The target is the bacterial small ribosomal subunit protein bS18.

Target sequence: MAKTGYRRFRPRVKVCYFCKEKIEEIDYKDVETLKKFLTPRGKILPRRNTGVCAKHQRQLARAIKRAREMALLPYIVY

Starting antibody Fv, with its heavy (H:) and light (L:) chains each numbered sequentially: VH: QVQLVQSGAEVKKPGASVKVSCKAFGYTFTKSLIHWVRQAPGQGLEWVGWIYPSLGFTNYAQKFQGRVTMTRDTSISTAYMELSRLRSDDTAVYYCARKLLDTPALDIWGQGTMVTVSS VL: DIQMTQSPSSVSASVGDRVTIACRASESIDRALNWYQQRPGKAPQLLIYAASKLQSGVPSRFSGSGSGTDFTLTINSLQPEDFATYYCQQIYIGPLTFGGGTKLEIK

All structures and outcomes here are computed predictions, plausible but untested by experiment.

The first design changed L:glycine 94 to tryptophan. The glycine had made a backbone-to-backbone hydrogen bond with target Ala71. The predicted call was that this greatly reduced binding. The antibody could no longer be placed reliably on the target, perhaps because the indole had no room. The starting design remained the template, the best so far and the basis for the next change.

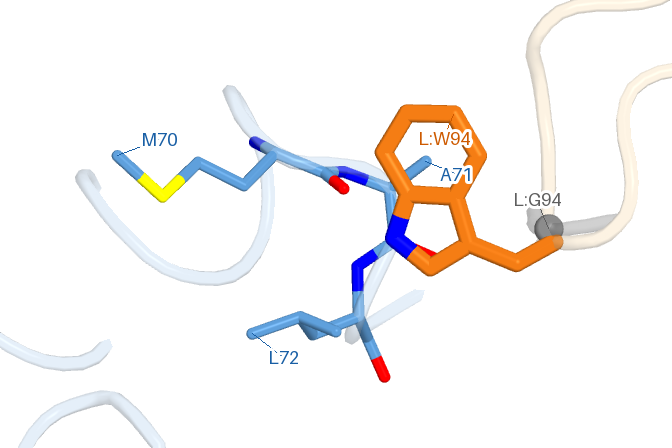
L:glycine 94 to tryptophan, overlaid on the template's pose, with the old side chain gray, the new one orange, and target Met70, Ala71 and Leu72 blue. Dashes in these pictures mark polar contacts in a single prediction; the discussion ignores those that don't recur across predictions.

Next came H:tryptophan 50 to tyrosine, H:aspartate 102 to lysine and H:proline 104 to leucine. The tryptophan had lain against target Met70 and Leu72 and hydrogen-bonded to the Met70 backbone. The aspartate had grazed target Glu69 and Tyr75, and the proline had rested on Tyr75. Compared with the template, these changes produced roughly equivalent predicted binding and were not kept. H:Tyr50 preserved the hydrogen bond but lost target Leu72, while H:Leu104 added target Val77, so gains and losses may have cancelled.

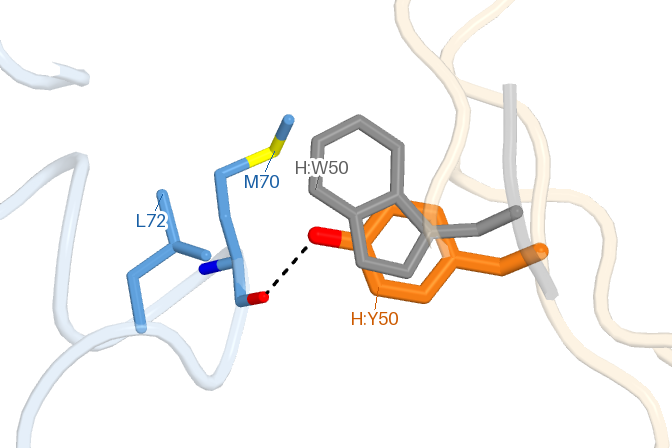
H:tryptophan 50 to tyrosine, beside target Met70 and Leu72.

The third design changed H:leucine 33 to tyrosine, H:phenylalanine 57 to tryptophan and H:lysine 99 to isoleucine. The leucine had touched target Met70, the phenylalanine had covered target Tyr28 and Lys29, and the lysine had hydrogen-bonded to the backbone of target Glu69. The predicted effect on binding, judged against the template, was a large reduction. No dependable complex emerged. Isoleucine cannot replace the lysine's hydrogen bond, and the larger rings may have crowded the interface, but the causes could not be separated.

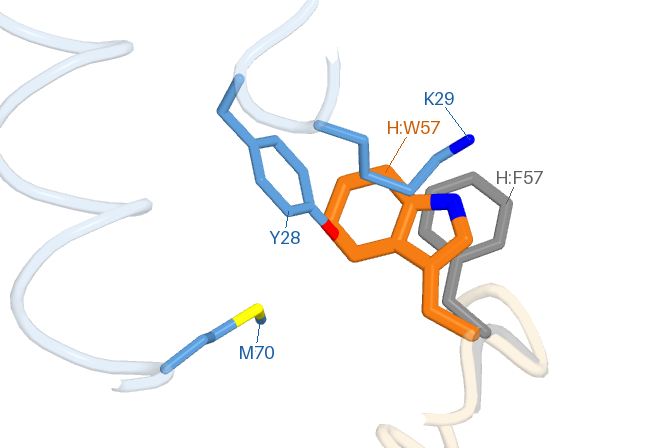
H:phenylalanine 57 to tryptophan, overlaid on the template's pose near target Tyr28, Lys29 and Met70.

The change of H:asparagine 59 to arginine replaced a CDR-H2 residue that had only brushed target Leu72. I'd call it neutral for predicted binding, and the template stood. The longer arginine settled against target Leu72, but that contact apparently added little.

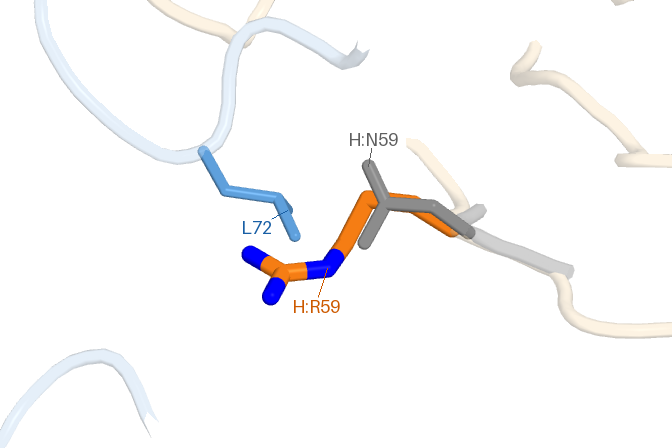
H:asparagine 59 to arginine, beside target Leu72.

Another design changed L:glycine 94 to phenylalanine, at the CDR-L3 position whose backbone bonded to target Ala71. The prediction was a sharp drop in binding, and the change was discarded. As with tryptophan, the binding geometry became uncertain, suggesting that an aromatic ring did not fit where the two backbones met.

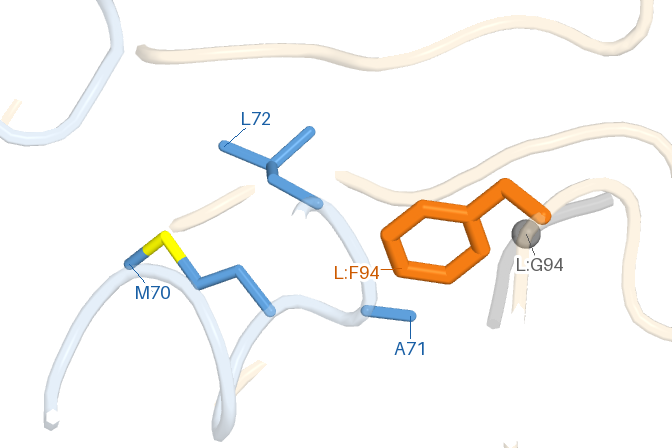
L:glycine 94 to phenylalanine, overlaid on the template's pose near target Met70, Ala71 and Leu72.

Then L:glycine 94 was changed to valine, again opposite target Ala71. Compared with the template, this produced tighter predicted binding, and the design became the new template. Valine kept the backbone hydrogen bond and also nestled against target Ala71. A compact hydrophobic side chain probably filled space that glycine left empty and that the rings overfilled.

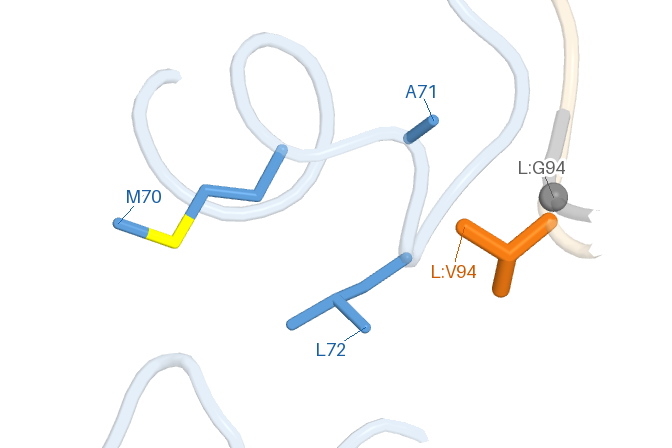
L:glycine 94 to valine, with target Met70, Ala71 and Leu72.

The next design combined H:leucine 55 to aspartate, L:alanine 32 to glycine and L:isoleucine 91 to glycine. All three old residues had made only glancing contacts: the leucine with target Tyr28, the alanine with target Tyr75 and Val77, and the isoleucine with target Ala71 and Tyr75. The predicted effect on binding was a large improvement, and all three changes joined L:Val94 in the template.

H:Asp55, in CDR-H2, hydrogen-bonded to target Tyr28 and formed a salt bridge with target Lys29. The glycines gained no contacts. Elsewhere, H:Leu101 came to rest on target Glu69, while L:Asp30 and L:Arg31 lost their hold on target Val77. Placing a carboxylate beside a hydrogen-bond donor and a positive charge was a plausible source of the gain, although the glycines might also have let the loops settle differently.

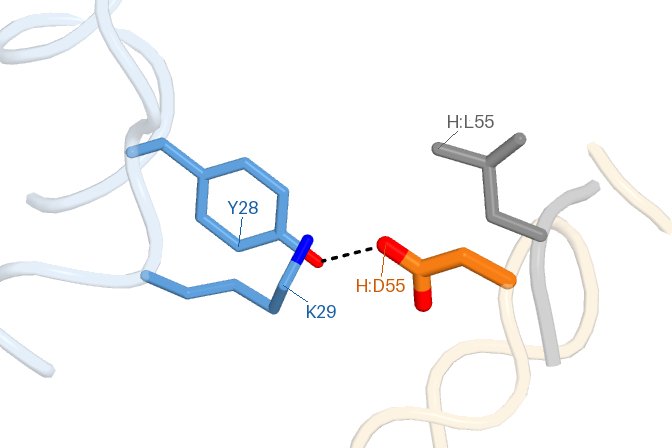
H:leucine 55 to aspartate, with target Tyr28 and Lys29.

On this template came H:tyrosine 52 to leucine, H:leucine 101 to asparagine and L:isoleucine 93 to valine. The tyrosine had hydrogen-bonded to target Arg66 and leaned on target Met70. The leucine had lain against target Glu69 and Met70, and the isoleucine against target Leu73 and Pro74. I'd call this set a loser for predicted binding, and it was dropped. Contacts at all three positions faded, and hydrogen bonds from H:Asp55 and H:Lys99 disappeared too. New packing elsewhere in CDR-H3 seemingly could not compensate.

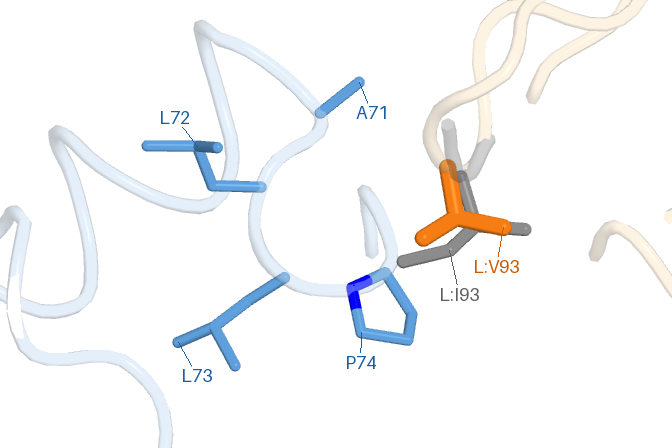
L:isoleucine 93 to valine, with target Ala71, Leu72, Leu73 and Pro74.

The change of L:arginine 31 to lysine involved a CDR-L1 residue that by now had no lasting contact with the target. The predicted call was that it did essentially nothing to binding, so the arginine stayed. Lysine carried the same charge and likewise found no partner.

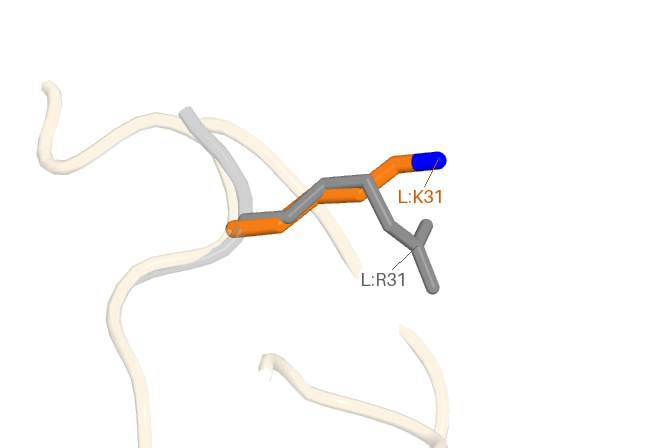
L:arginine 31 to lysine, with no target residue near enough to show.

A further design changed H:leucine 33 to tryptophan, H:tyrosine 52 to threonine and H:proline 104 to glycine. The first two had flanked target Met70, with the tyrosine also bonding to target Arg66, and the proline had sat on target Tyr75. Compared with the template, the set produced far looser predicted binding and was rejected. No trustworthy arrangement of the partners was found. Crowding at H:33, lost reach at H:52 and a floppier CDR-H3 were all possible causes.

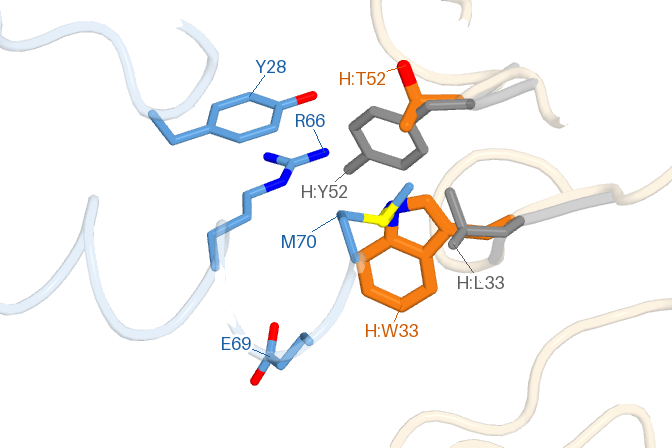
H:tyrosine 52 to threonine and H:leucine 33 to tryptophan, with target Tyr28, Arg66, Glu69 and Met70.

Next were H:tyrosine 52 to glutamate, H:phenylalanine 57 to serine and L:alanine 50 to isoleucine. The tyrosine had engaged target Arg66 and Met70, the phenylalanine target Tyr28 and Lys29, and the alanine target Val77. The effect on predicted binding was a steep reduction, leaving the template unchanged. H:Glu52 formed a salt bridge with target Arg66 and L:Ile50 added target Tyr75, but H:Ser57 scarcely reached the phenylalanine's partners. Losing two aromatic rings may have cost more than the new contacts repaid.

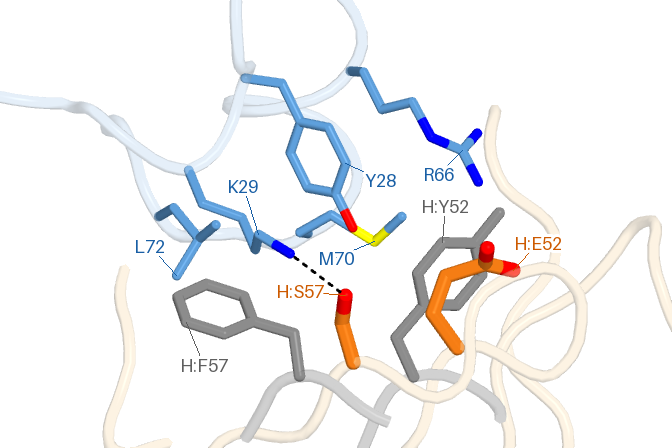
H:tyrosine 52 to glutamate and H:phenylalanine 57 to serine, with target Tyr28, Lys29, Arg66, Met70 and Leu72.

The change of H:leucine 101 to phenylalanine enlarged a CDR-H3 residue that had rested on target Glu69 and Met70. I'd call it neutral for modelled binding, and it was not adopted. The ring kept both contacts and extended to target Arg66, so the site appeared to accept extra bulk without rewarding it.

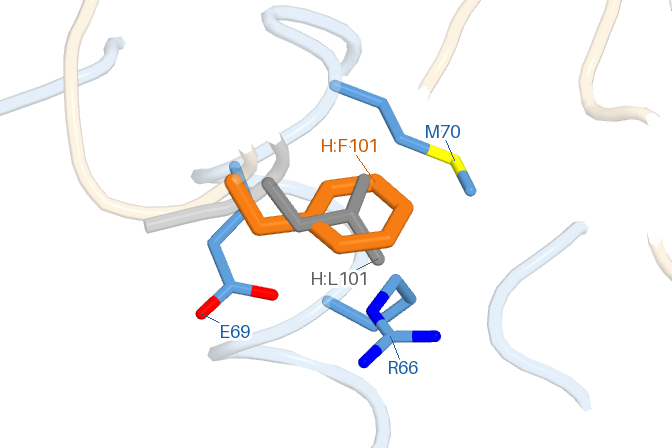
H:leucine 101 to phenylalanine, with target Arg66, Glu69 and Met70.

One position along, H:aspartate 102 was changed to asparagine. The aspartate had only skimmed target Tyr75. The prediction was no real difference in binding, and the template was retained. A hydrogen bond involving the backbone appeared between H:Asn102 and target Tyr75. Such a bond often just replaces one to water, which might explain the lack of benefit.

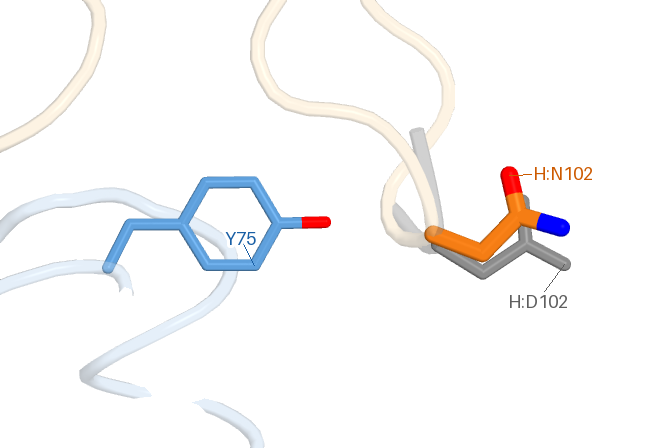
H:aspartate 102 to asparagine, beside target Tyr75.

The following design changed H:aspartate 55 to glutamate, H:phenylalanine 57 to tryptophan and L:glycine 91 to serine. Both heavy-chain residues had held target Tyr28 and Lys29, while the glycine had grazed target Ala71 and Tyr75. Against the template, this produced looser predicted binding and was set aside. H:Glu55 kept the hydrogen bond to target Tyr28 but lost the salt bridge, and the other two positions kept their contacts. The longer acid may have placed its charge poorly, though added bulk at the other sites could also have mattered.

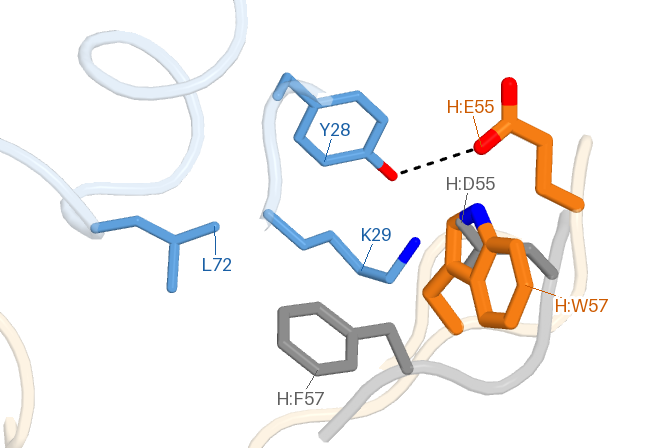
H:phenylalanine 57 to tryptophan and H:aspartate 55 to glutamate, with target Tyr28, Lys29 and Leu72.

Then came H:serine 54 to lysine, H:leucine 100 to arginine and L:arginine 31 to lysine. None of the old residues had touched the target consistently. The predicted effect on binding was neutral, and none was carried forward. The new side chains also stayed unengaged, which probably explains why the extra positive charge mattered so little.

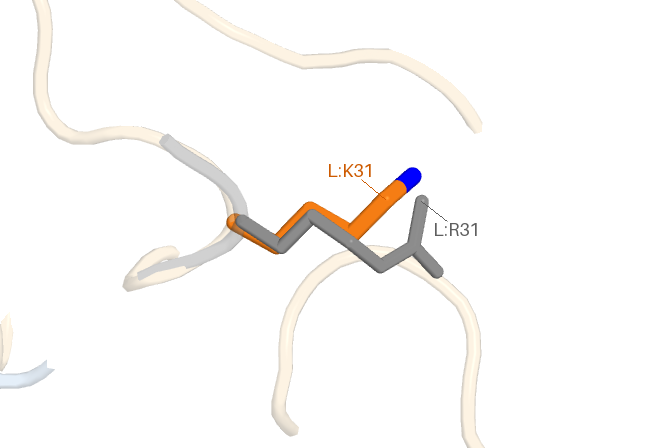
L:arginine 31 to lysine, with no target residue within drawing distance.

Another combination was H:tyrosine 52 to phenylalanine, H:aspartate 55 to threonine and L:aspartate 30 to tyrosine. H:Tyr52 had bonded to target Arg66 and H:Asp55 to target Tyr28 and Lys29, while L:Asp30 had brushed target Ile76 and Val77. I'd call it a predicted loser for binding, and the template stood. H:Phe52 still lay against target Arg66 and Met70 but had no hydroxyl for the hydrogen bond, and H:Thr55 lost both polar links. Fresh packing, including L:Tyr30 on target Ile76, apparently did not make up for them.

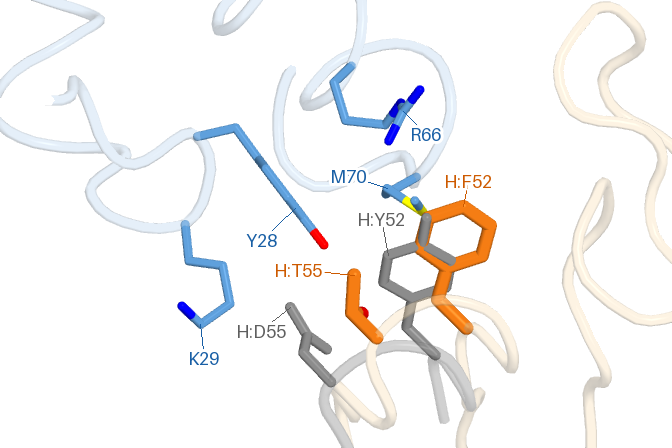
H:tyrosine 52 to phenylalanine and H:aspartate 55 to threonine, with target Tyr28, Lys29, Arg66 and Met70.

The single change of H:phenylalanine 57 to leucine replaced the ring lying across target Tyr28 and Lys29. The predicted call was reduced binding, so phenylalanine stayed. Leucine touched the same residues, and the contacts alone did not explain the result. A flat ring may simply have covered that surface better.

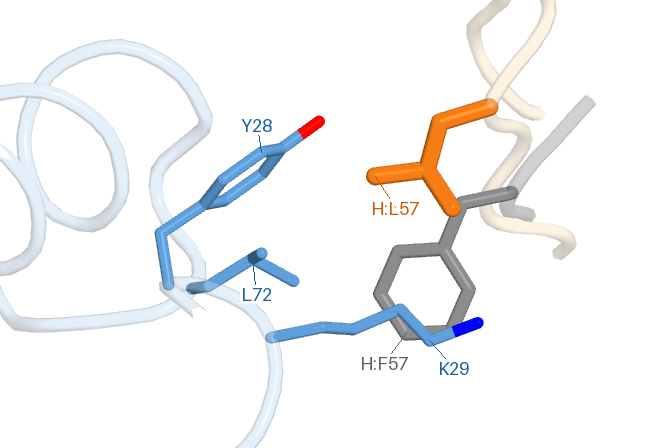
H:phenylalanine 57 to leucine, with target Tyr28, Lys29 and Leu72.

The next design changed H:tyrosine 52 to alanine, H:lysine 99 to phenylalanine and H:leucine 100 to threonine. The tyrosine had held target Arg66 and Met70, the lysine had bonded to the backbone of target Glu69, and the leucine had lacked a steady partner. Compared with the template, this produced much looser predicted binding. The complex could not be modelled with confidence, possibly because two hydrogen-bonding side chains were removed at once.

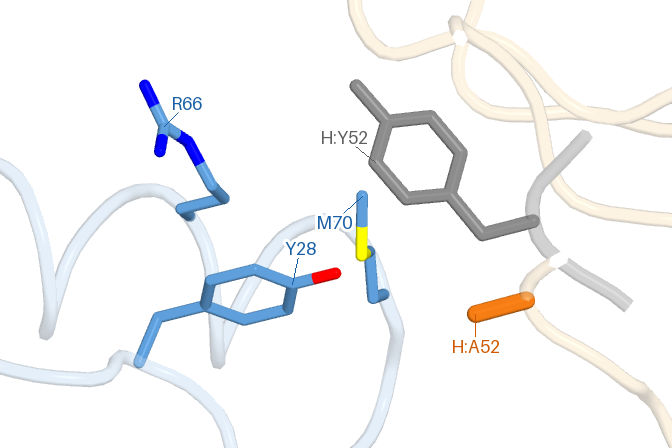
H:tyrosine 52 to alanine, with target Tyr28, Arg66 and Met70.

The best design overall carried L:glycine 94 to valine, H:leucine 55 to aspartate, L:alanine 32 to glycine and L:isoleucine 91 to glycine. It was predicted to bind far better than the start, with a confidently modelled interface.

Final sequence: VH: QVQLVQSGAEVKKPGASVKVSCKAFGYTFTKSLIHWVRQAPGQGLEWVGWIYPSDGFTNYAQKFQGRVTMTRDTSISTAYMELSRLRSDDTAVYYCARKLLDTPALDIWGQGTMVTVSS VL: DIQMTQSPSSVSASVGDRVTIACRASESIDRGLNWYQQRPGKAPQLLIYAASKLQSGVPSRFSGSGSGTDFTLTINSLQPEDFATYYCQQGYIVPLTFGGGTKLEIK

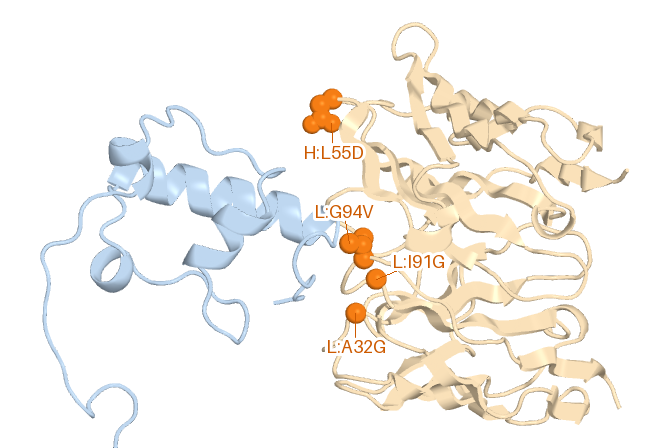
The final complex, with the target pale blue, the binder pale orange, and side chains that differ from the start as orange spheres.

The predictions favored a binder that gripped target residues Arg66 to Val77 along with the Tyr28 and Lys29 loop. Target Met70 was surrounded by the hydrophobic and aromatic side chains of H:Leu33, H:Trp50, H:Tyr52 and H:Leu101, with phenylalanine tolerated at H:101. Hydrogen bonds from H:Trp50, H:Tyr52 and H:Lys99 accompanied this packing. Further along, L:Tyr92, L:Ile93, H:Pro104 and L:Ala50 offered nonpolar surface to target Leu73, Pro74, Tyr75 and Val77.

The clearest predicted preferences were a compact hydrophobic residue, valine, at L:94, and phenylalanine over leucine at H:57. Evidence from combined changes also favored a short acid at H:55, alongside glycines at L:32 and L:91, and tyrosine at H:52. The predictions argued against aromatic rings at L:94 and, less directly, against large rings at H:33 or hydrophobic replacements for H:Lys99. Adding positive charge at positions out of contact with the target brought no expected benefit.